Antibody mutations against a QacR C-terminal domain protein

The target is the transcription regulator QacR C-terminal domain-containing protein from Pelotomaculum.

Target sequence (residues unprefixed): MFLYLEEQTFTEWWEQLDKIFSHCESVTEKLYAYGDFISGIERPLNSAEREFIGKVGTDSEAGKKFVAIVNKSFENIKKFISEGIASGECRNENLFELSFIISCFYSGLSRYSSYMMDKEASKVLYRKATTLLLHGISPRSGT

Starting antibody Fv (heavy chain H: and light chain L:, each numbered sequentially): VH: EVQLEESGGGLVTPGGSLRLSCAASGYTFDNSILSWVRQTPEKRLEWVAFILSDVNYTSYPDTVKGRFTISRDDAKNTLYLQMSSLQSEDTAMYYCTRSIKNESFYWGRGTTLTVSS VL: QAVVTQESALTTSPGETVTLTCRSSTGAITTGDMANWVQEKPDHLFTGLIGATNNRFAGVPVRFSGSLIGGKAALTITGAQTEDEAIYFCALRTYFRYVFGGGTKLTVL

Modelled complex:
């Protein structure tokens, strides 16, 4: 039950994101749109997910299915970051590490912003955060 | 061929409200960014709002946030701009636009809003 | 917010090549700024020409081209024609939001 609902939720979110991304003409735009999207959802499930996997283990059938759901969302992030590396918008660095850092960056914002600020202030924060991220992942000046 | 026709402009006193409409042809698929852009009497162009054709994803600049609302009616293929708390700085020609990724950036002929006491 | 600056006016002759430029107050313009070029003719007739820096929209004559030159967005008209006399606006786009320049009046004599 938990895994089925979790999978449906992530599928619906990525369907909406794919529609938004289809209008984007750069990875810069995709990152801003991703930040806006994440700022508007209420999904503080990290503790529930951790408790679930701690009980069943990653090698069980239920654990393997959970890992597959998490990996699918991460692969979607890797996909558009790889586009940014190919286009020259992002530094040509380790794709896994870059994508993992970006995923954690927005997850951390999501965890705390929903408790500490209203949605309008949160959107402003996410846009500023995306600007900082882009400065860190863009090709260095003079390269 | 995409055609955009704005309507609903007029003369409004400060603090008033007005709704602009934009009838669009060729609005049938994903990939459209629908926007309102205004040209002030000083001939400056300012983006006012956008909405995506296939998802309710919108944004506004701070100058109009909380006063203006963009919306669409997919069945009527029509874009709207609901404006409230109008001020003299809102006086402009308002254009409906439709951007289709890698293909086009269509503009209507505009409708005039004058905010005057 | 960024201020987008363009030449106020340029003059060219039929058959000549002319380049209009667009500069941002926040630094060099890159492909991530998604520069667009829009033409305004009398009476308020706006036509999109170029998107995503160098992508010519459908139906736009091939004499119009977009590029980045020295940290500026550029619109080049190769072989200008008398009907190209118009006002040309540069617009930079960040996640669907446009910031427009003041426009360049191009005169073709």
């Amino acid at each position: 039950m938990f895994l089925y609902l979790e999978e449906q939720t992530f599928t619906e979110w990525w369907e909406q994101l794919d529609k938004i991304f289809s209008h984007c003409e750069s990875v810069t735009e995709k990152l801003y749109a991703y930040g806006d999207f994440i700022s508007g959802i209420e999904r503080p499930l990290n503790s529930a997910e951790r408790e679930f996997i701690g009980k069943v283990g990653t090698d069980s059938e239920a654990g393997k299915k959970f890992v597959a759901i998490v990996n699918k969302s991460f692969e979607n992030i890797k996909k558009f970051i790889s586009e940014g590396i190919a286009s020259g918008e992002c530094r040509n660095e380790n794709l896994f590490e870059l994508s993992f850092i970006i995923s954690c960056f927005y997850s951390g914002l999501s965890r705390y912003s929903s408790y500490m600020m209203d949605k309008e202030a949160s959107k402003v924060l996410y846009r500023k955060a995306t600007t900082l991220l882009l400065h860190g992942i863009s090709p260095r000046s003079g390269t | 061929e995409v055609q955009l026709e704005e309507s609903g402009g007029g003369l409004v006193t400060p603090g008033g409200s007005l709704r602009l409409s934009c009838a669009a042809s060729g609005y049938t698929f994903d990939n459209s960014i629908l926007s309102w852009v205004r040209q002030t009497p000083e001939k400056r162009l300012e983006w006012v709002a956008f909405i995506l054709s296939d998802v309710n994803y919108t944004s506004y600049p701070d100058t109009v946030k909380g006063r203006f609302t963009i919306s669409r009616d997919d069945a009527k293929n029509t874009l709207y701009l609901q404006m409230s708390s109008l001020q003299s700085e809102d006086t402009a020609m308002y254009y409906c636009t439709r951007s289709i990724k890698n293909e086009s950036f269509y503009w209507g002929r505009g409708t005039t809003l004058t905010v005057s006491s | 917010q960024a201020v987008v600056t363009q030449e106020s006016a340029l003059t060219t002759s039929p058959g000549e090549t002319v380049t209009l430029t667009c500069r941002s107050s926040t630094g060099a313009i890159t492909t991530g700024d998604m520069a667009n070029w829009v033409q305004e003719k009398p009476d308020h007739l706006f036509t999109g020409l170029i998107g995503a820096t160098n992508n010519r929209f459908a139906g736009v004559p091939v004499r119009f081209s977009g590029s980045l030159i020295g940290g500026k967005a550029a619109l080049t008209i190769t072989g200008a024609q008398t009907e190209d006399e118009a006002i040309y606006f540069c617009a930079l786009r960040t996640y669907f939001r446009y910031v427009f320049g003041g426009g360049t009046k191009l005169t073709v004599l």

All structures and binding effects here are computed, not measured.

1. Problem: H:S99 and H:E103, in CDR-H3, make no lasting target contact. Does H:S99K/H:E103K sacrifice predicted binding strength? Solution: No, predicted strength improves, and this variant becomes the parent. H:K99 forms a salt bridge with E25, while H:K103 stays out of contact. The new charge pair is the likely reason, though the two mutations are not tested apart.

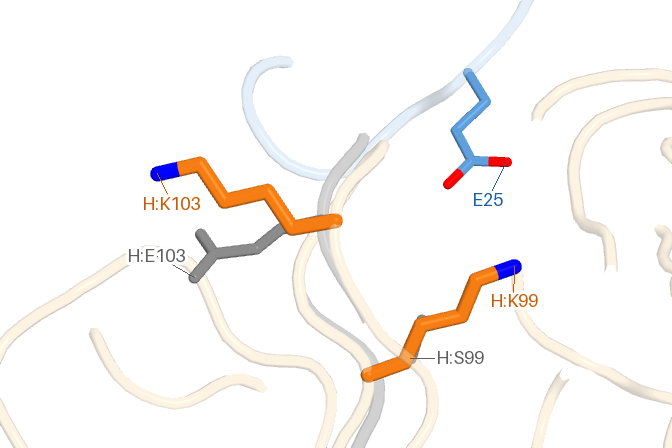
H:S99K/H:E103K with E25, showing old side chains in gray, new ones in orange and target residues in blue. In every panel, a dashed line is a polar contact in that particular model; the text goes by what most predictions agree on, which may be fewer bonds.

2. Problem: H:Y57, in CDR-H2, rests against I20 and D36 and hydrogen-bonds to D36, while H:K99 pairs with E25. What happens to predicted binding with H:Y57H/H:K99S? Solution: It deteriorates, so the parent stays. Histidine keeps only the I20 contact, and serine gives up the salt bridge. Either loss could contribute.

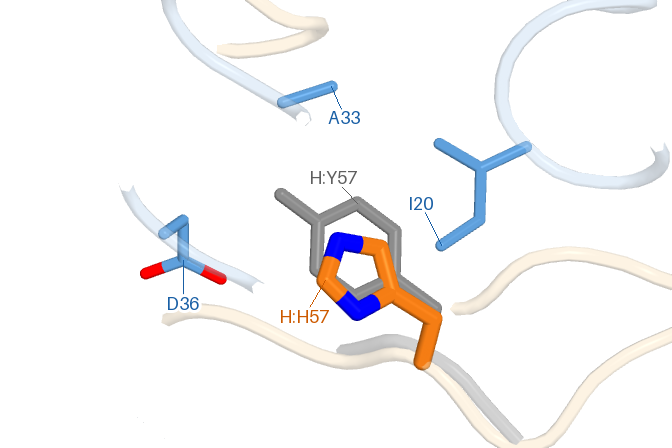
H:Y57H with I20, A33 and D36.

3. Problem: In CDR-L3, L:Y95 lies against Y32 and R127, L:F96 covers I20, H23 and C24, and both backbones hydrogen-bond to E29. Does L:Y95N/L:F96V give better predicted affinity than the parent? Solution: No, far poorer, and the variant is dropped. It has no reliably modelled binding position. Shrinking neighboring aromatic residues together probably removes too much contact surface.

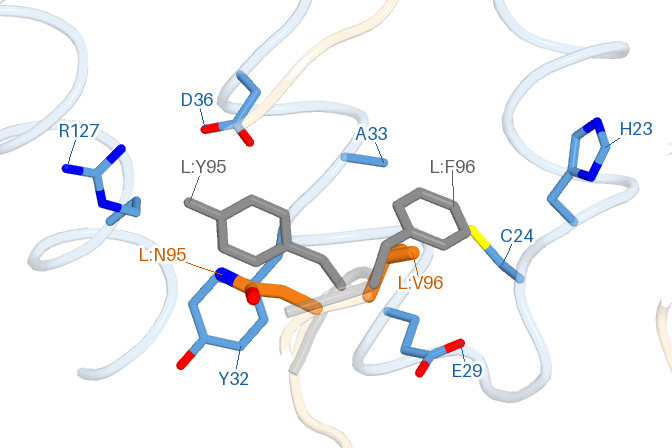
L:Y95N/L:F96V with H23, C24, E29, Y32, A33, D36 and R127.

4. Problem: L:G32, in CDR-L1, grazes S26 and T28, and L:R97, in CDR-L3, sits near the similarly charged R127. Is L:G32W/L:R97M predicted to strengthen or weaken binding? Solution: It is predicted to weaken it greatly and is set aside. No dependable complex emerges. Methionine should relieve charge repulsion, so suspicion falls on fitting a bulky tryptophan where glycine stood.

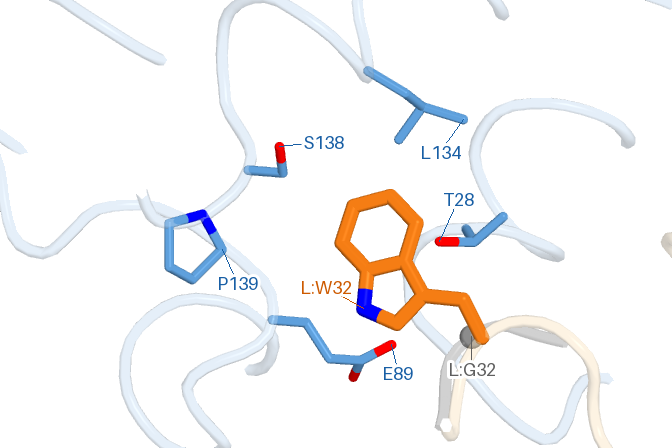
L:G32W with T28, E89, L134, S138 and P139.

5. Problem: H:Y57 contacts I20 and hydrogen-bonds to D36. L:R93, in CDR-L3, forms salt bridges with E25 and E29 and hydrogen-bonds to the H23 backbone. Does H:Y57F/L:R93H hurt or help predicted binding? Solution: It hurts badly, and the parent stands. The antibody's placement becomes uncertain. Phenylalanine lacks the hydroxyl, but the greater cost is probably replacing arginine with a shorter, mostly neutral histidine beside the glutamates.

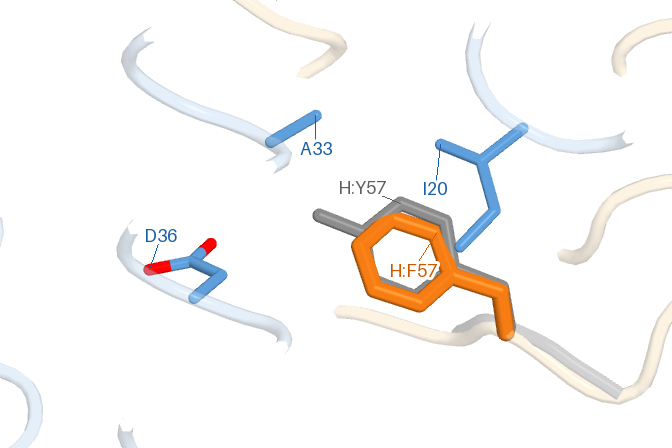
H:Y57F with I20, A33 and D36.

6. Problem: H:I33, in CDR-H1, leans on H23, and L:M34, in CDR-L1, touches E25 and S26. Does H:I33Y/L:M34T sacrifice predicted binding strength? Solution: No, predicted strength improves, making this the parent. H:Y33 only brushes H23, L:T34 retains E25, and H:Y57 fits less closely against D36. These contacts do not explain the gain, and neither mutation can be credited alone.

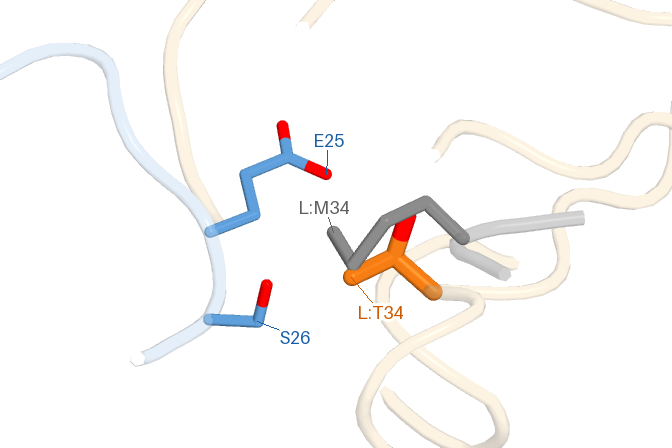
L:M34T with E25 and S26.

7. Problem: L:A52, in CDR-L2, just reaches E25, and L:R97 remains near R127. What happens to predicted binding with L:A52V/L:R97G? Solution: It stays about level, so neither mutation is kept. Valine sits more firmly against E25, and glycine makes no lasting contact. The arginine appears dispensable, which adds to the suspicion of tryptophan in variant 4.

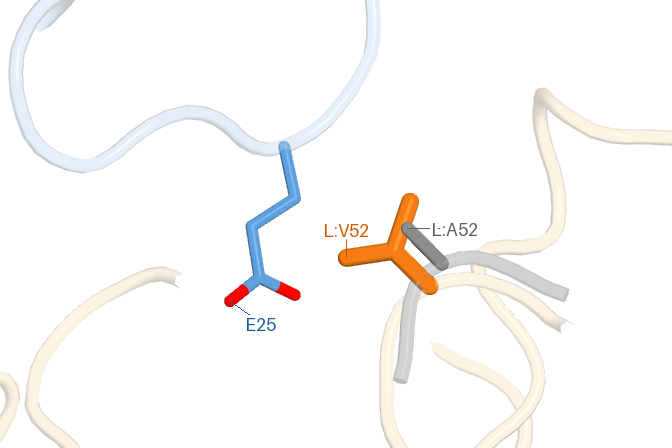
L:A52V with E25.

8. Problem: H:N31, in CDR-H1, skims H23, while H:Y57 contacts I20 and hydrogen-bonds to D36. Does H:N31D/H:Y57Q give better predicted affinity than the parent? Solution: No, about equal, and the parent is retained. H:D31 still skims H23, and H:Q57 only grazes I20. L:Y95 gains contact with A33 and a backbone hydrogen bond to E29, which may compensate. The tyrosine's bond to D36 does not seem essential here.

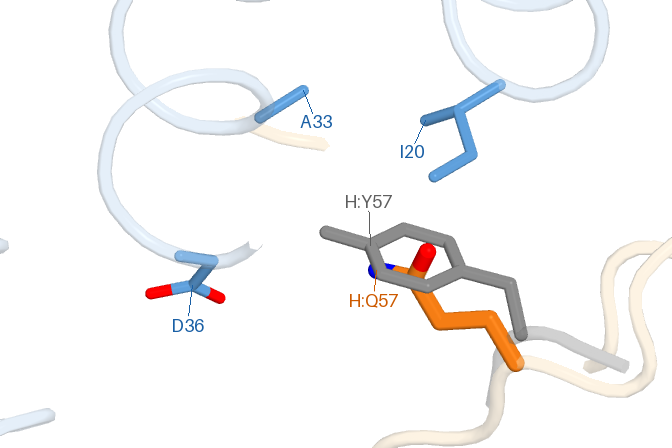
H:Y57Q with I20, A33 and D36.

9. Problem: H:L52, in CDR-H2, nestles against I20 and H23. Is H:L52S predicted to strengthen or weaken binding? Solution: It is predicted to weaken it sharply and is discarded. No trustworthy binding position remains. This lone mutation suggests that small, polar serine cannot replace leucine's hydrophobic cover over this part of the target helix.

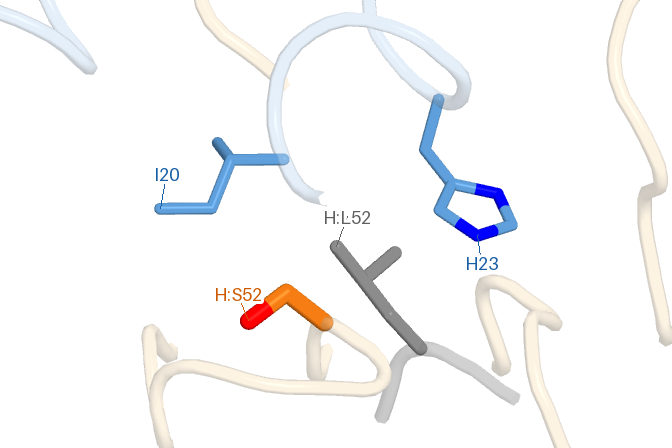
H:L52S with I20 and H23.

10. Problem: H:S32, in CDR-H1, lightly touches H23, and H:V55, in CDR-H2, sits against K19 and I20. Does H:S32R/H:V55A hurt or help predicted binding? Solution: It hurts, and the parent stays. Arginine presses against H23, but alanine hardly reaches I20, and H:L52 and H:Y57 also lose their hold on it. Uncovering this hydrophobic residue may outweigh the added contact.

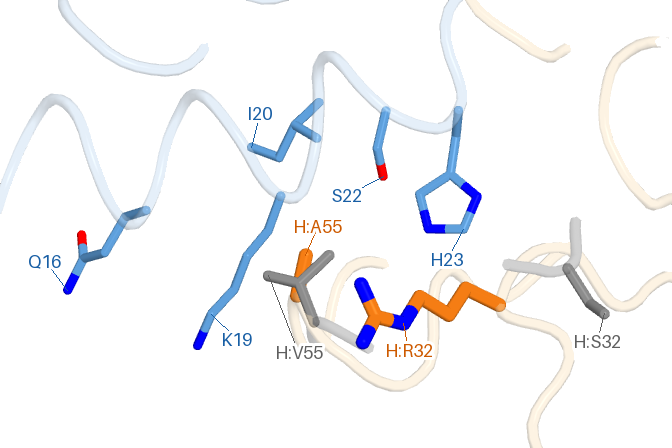
H:S32R/H:V55A with Q16, K19, I20, S22 and H23.

11. Problem: H:N31 brushes H23, and H:D54, in CDR-H2, hydrogen-bonds to it. Does H:N31L/H:D54W sacrifice predicted binding strength? Solution: Yes, predicted strength falls steeply, so the variant is dropped. Leucine contacts S22 and H23, but tryptophan merely grazes K19. Although the H:S53 backbone now bonds to H23, the aspartate's bond is gone, and H:L52 and H:Y57 slip off I20. The added bulk may displace CDR-H2.

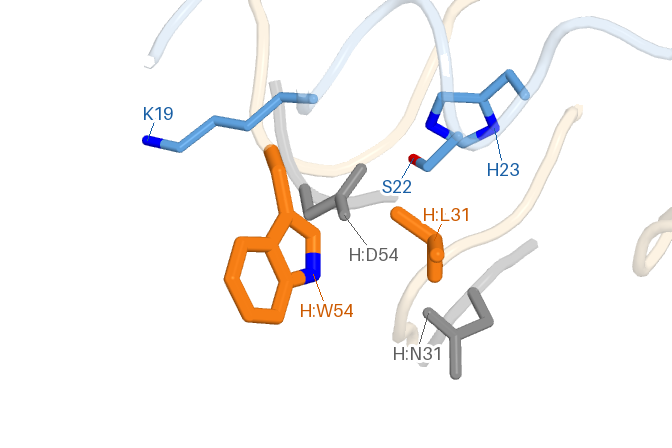
H:N31L/H:D54W with K19, S22 and H23.

12. Problem: L:Y95 now lies against Y32 and R127 and hydrogen-bonds to D36. What happens to predicted binding with L:Y95I? Solution: It improves, and this variant becomes the parent. Isoleucine settles against H23, C24, E29 and A33, with a backbone hydrogen bond to E29. L:F96 leaves I20 and H23, H:Y57 gains contact with A33 and D36, and H:S59 hydrogen-bonds to R127. A compact, branched hydrophobic side chain seems to fit between the target helices and let its neighbors rearrange.

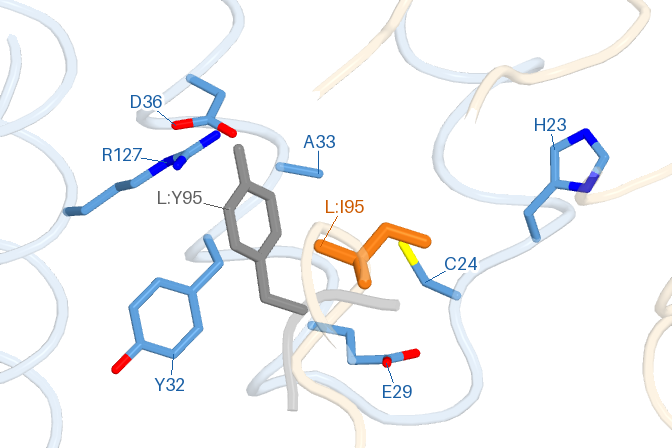
L:Y95I with H23, C24, E29, Y32, A33, D36 and R127.

13. Problem: H:N102, in CDR-H3, grazes E25, and L:T31, in CDR-L1, grazes S26 and E89. Does H:N102G/L:T31P give better predicted affinity than the parent? Solution: No, about equal, so it is not kept. Glycine and proline remain in faint contact with E25 and S26, respectively, and H:V55 loses K19. Both mutated positions are peripheral, which probably explains their tolerance.

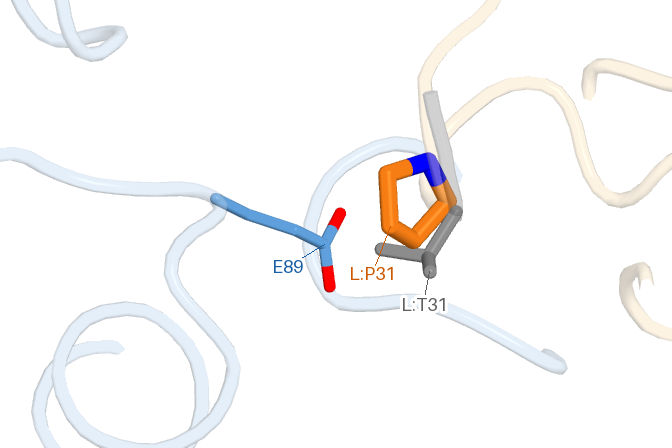
L:T31P with E89.

14. Problem: H:L52 still rests on I20 and H23 in the parent carrying L:I95. Is H:L52S predicted to strengthen or weaken binding in this setting? Solution: It is predicted to weaken it greatly and is again discarded. As in variant 9, the complex cannot be modelled reliably. The rearranged CDR-L3 apparently cannot make up for the missing leucine.

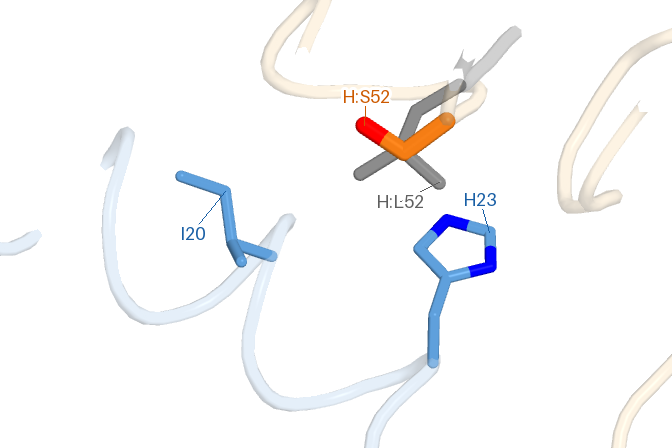
H:L52S, laid onto the earlier design's pose, with I20 and H23.

15. Problem: H:K99 forms a salt bridge with E25, and L:T34 contacts E25 and E29. Does H:K99S/L:T34Q hurt or help predicted binding? Solution: It hurts severely, and the parent stands. Serine loses the salt bridge, and glutamine keeps only E25. The hydrogen bonds from L:G32 to S26 and H:S59 to R127 also disappear. Together with variant 2, this points to a useful lysine, though the longer glutamine may also disturb the fit.

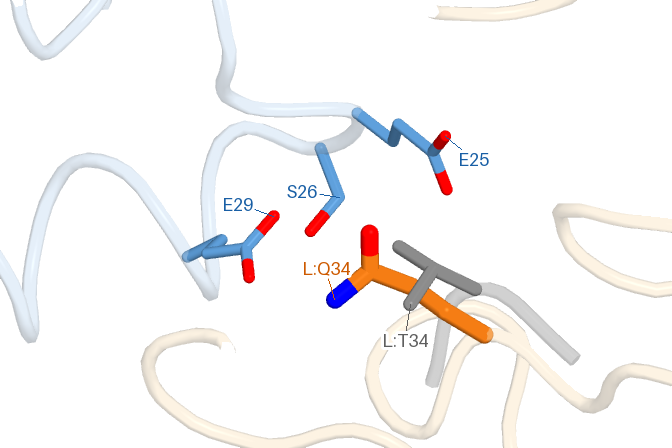
L:T34Q with E25, S26 and E29.

16. Problem: H:Y57 contacts I20, A33 and D36, hydrogen-bonding to the last, while L:I95 sits against H23, C24, E29 and A33. Does H:Y57H/L:I95Y sacrifice predicted binding strength? Solution: Yes, predicted strength drops, and the parent stays. Histidine only skims D36, and L:Y95 lies along Y32, A33 and D36, bonding to D36 and E29. H:L52 loses I20, and H:D54 loses its bond to H23. Undoing variant 12 probably accounts for part of the decline.

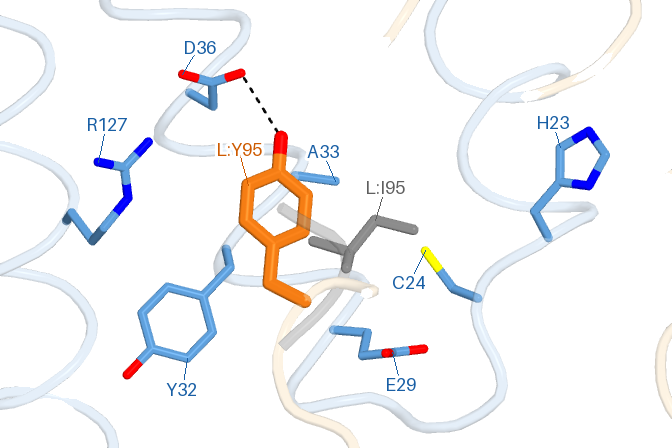
L:I95Y with H23, C24, E29, Y32, A33, D36 and R127.

17. Problem: H:Y57 spans I20, A33 and D36, and L:I95 occupies the space by H23, C24, E29 and A33. What happens to predicted binding with H:Y57V/L:I95N? Solution: It deteriorates, so the parent is retained. Valine keeps only I20, while asparagine contacts Y32 and hydrogen-bonds to D36. L:F96 returns to I20, H23 and C24, and H:S59 loses R127. A polar bond seems a poor substitute for isoleucine's fit, though the valine may share the cost.

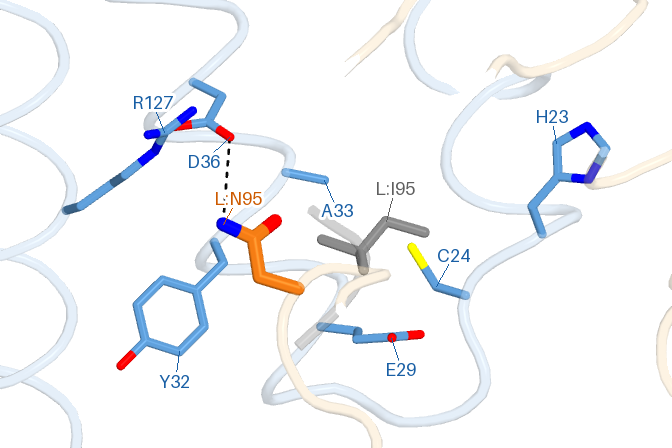
L:I95N with H23, C24, E29, Y32, A33, D36 and R127.

The best design overall is variant 12, which carries H:I33Y/H:S99K/H:E103K/L:M34T/L:Y95I. Its interface is modelled with confidence, and it is predicted to bind far better than the starting antibody.

Final sequence: VH: EVQLEESGGGLVTPGGSLRLSCAASGYTFDNSYLSWVRQTPEKRLEWVAFILSDVNYTSYPDTVKGRFTISRDDAKNTLYLQMSSLQSEDTAMYYCTRKIKNKSFYWGRGTTLTVSS VL: QAVVTQESALTTSPGETVTLTCRSSTGAITTGDTANWVQEKPDHLFTGLIGATNNRFAGVPVRFSGSLIGGKAALTITGAQTEDEAIYFCALRTIFRYVFGGGTKLTVL

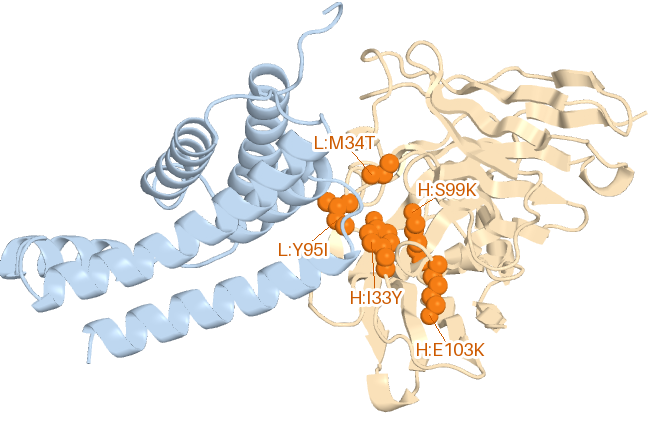
The whole final complex, with the target pale blue, the binder pale orange and side chains that differ from the start as orange spheres.

What does this target want from a binder? The predictions favor hydrophobic cover over I20 and H23 from H:L52, supported at I20 by H:V55, and a branched hydrophobic residue at L:95 beside C24 and A33. These preferences are clearest for H:L52 and L:I95, which are tested by single mutations. Aromatic L:F96 completes the contact over Y32 and R127.

The predictions also favor positive charge at the acidic patch, with H:K99 facing E25 and L:R93 bridging E25 and E29. Small L:T34 fits alongside, and H:D54 offers a hydrogen bond to H23. H:Y57 suits the surface by D36, although glutamine is tolerated there in one pairing.

The changes to avoid, by these predictions, are serine at H:52, removal of the positive charges facing the glutamates, and shrinking L:95 and L:96 together. Tryptophan at L:32 or H:54 also looks unfavorable, though each is seen only alongside another mutation.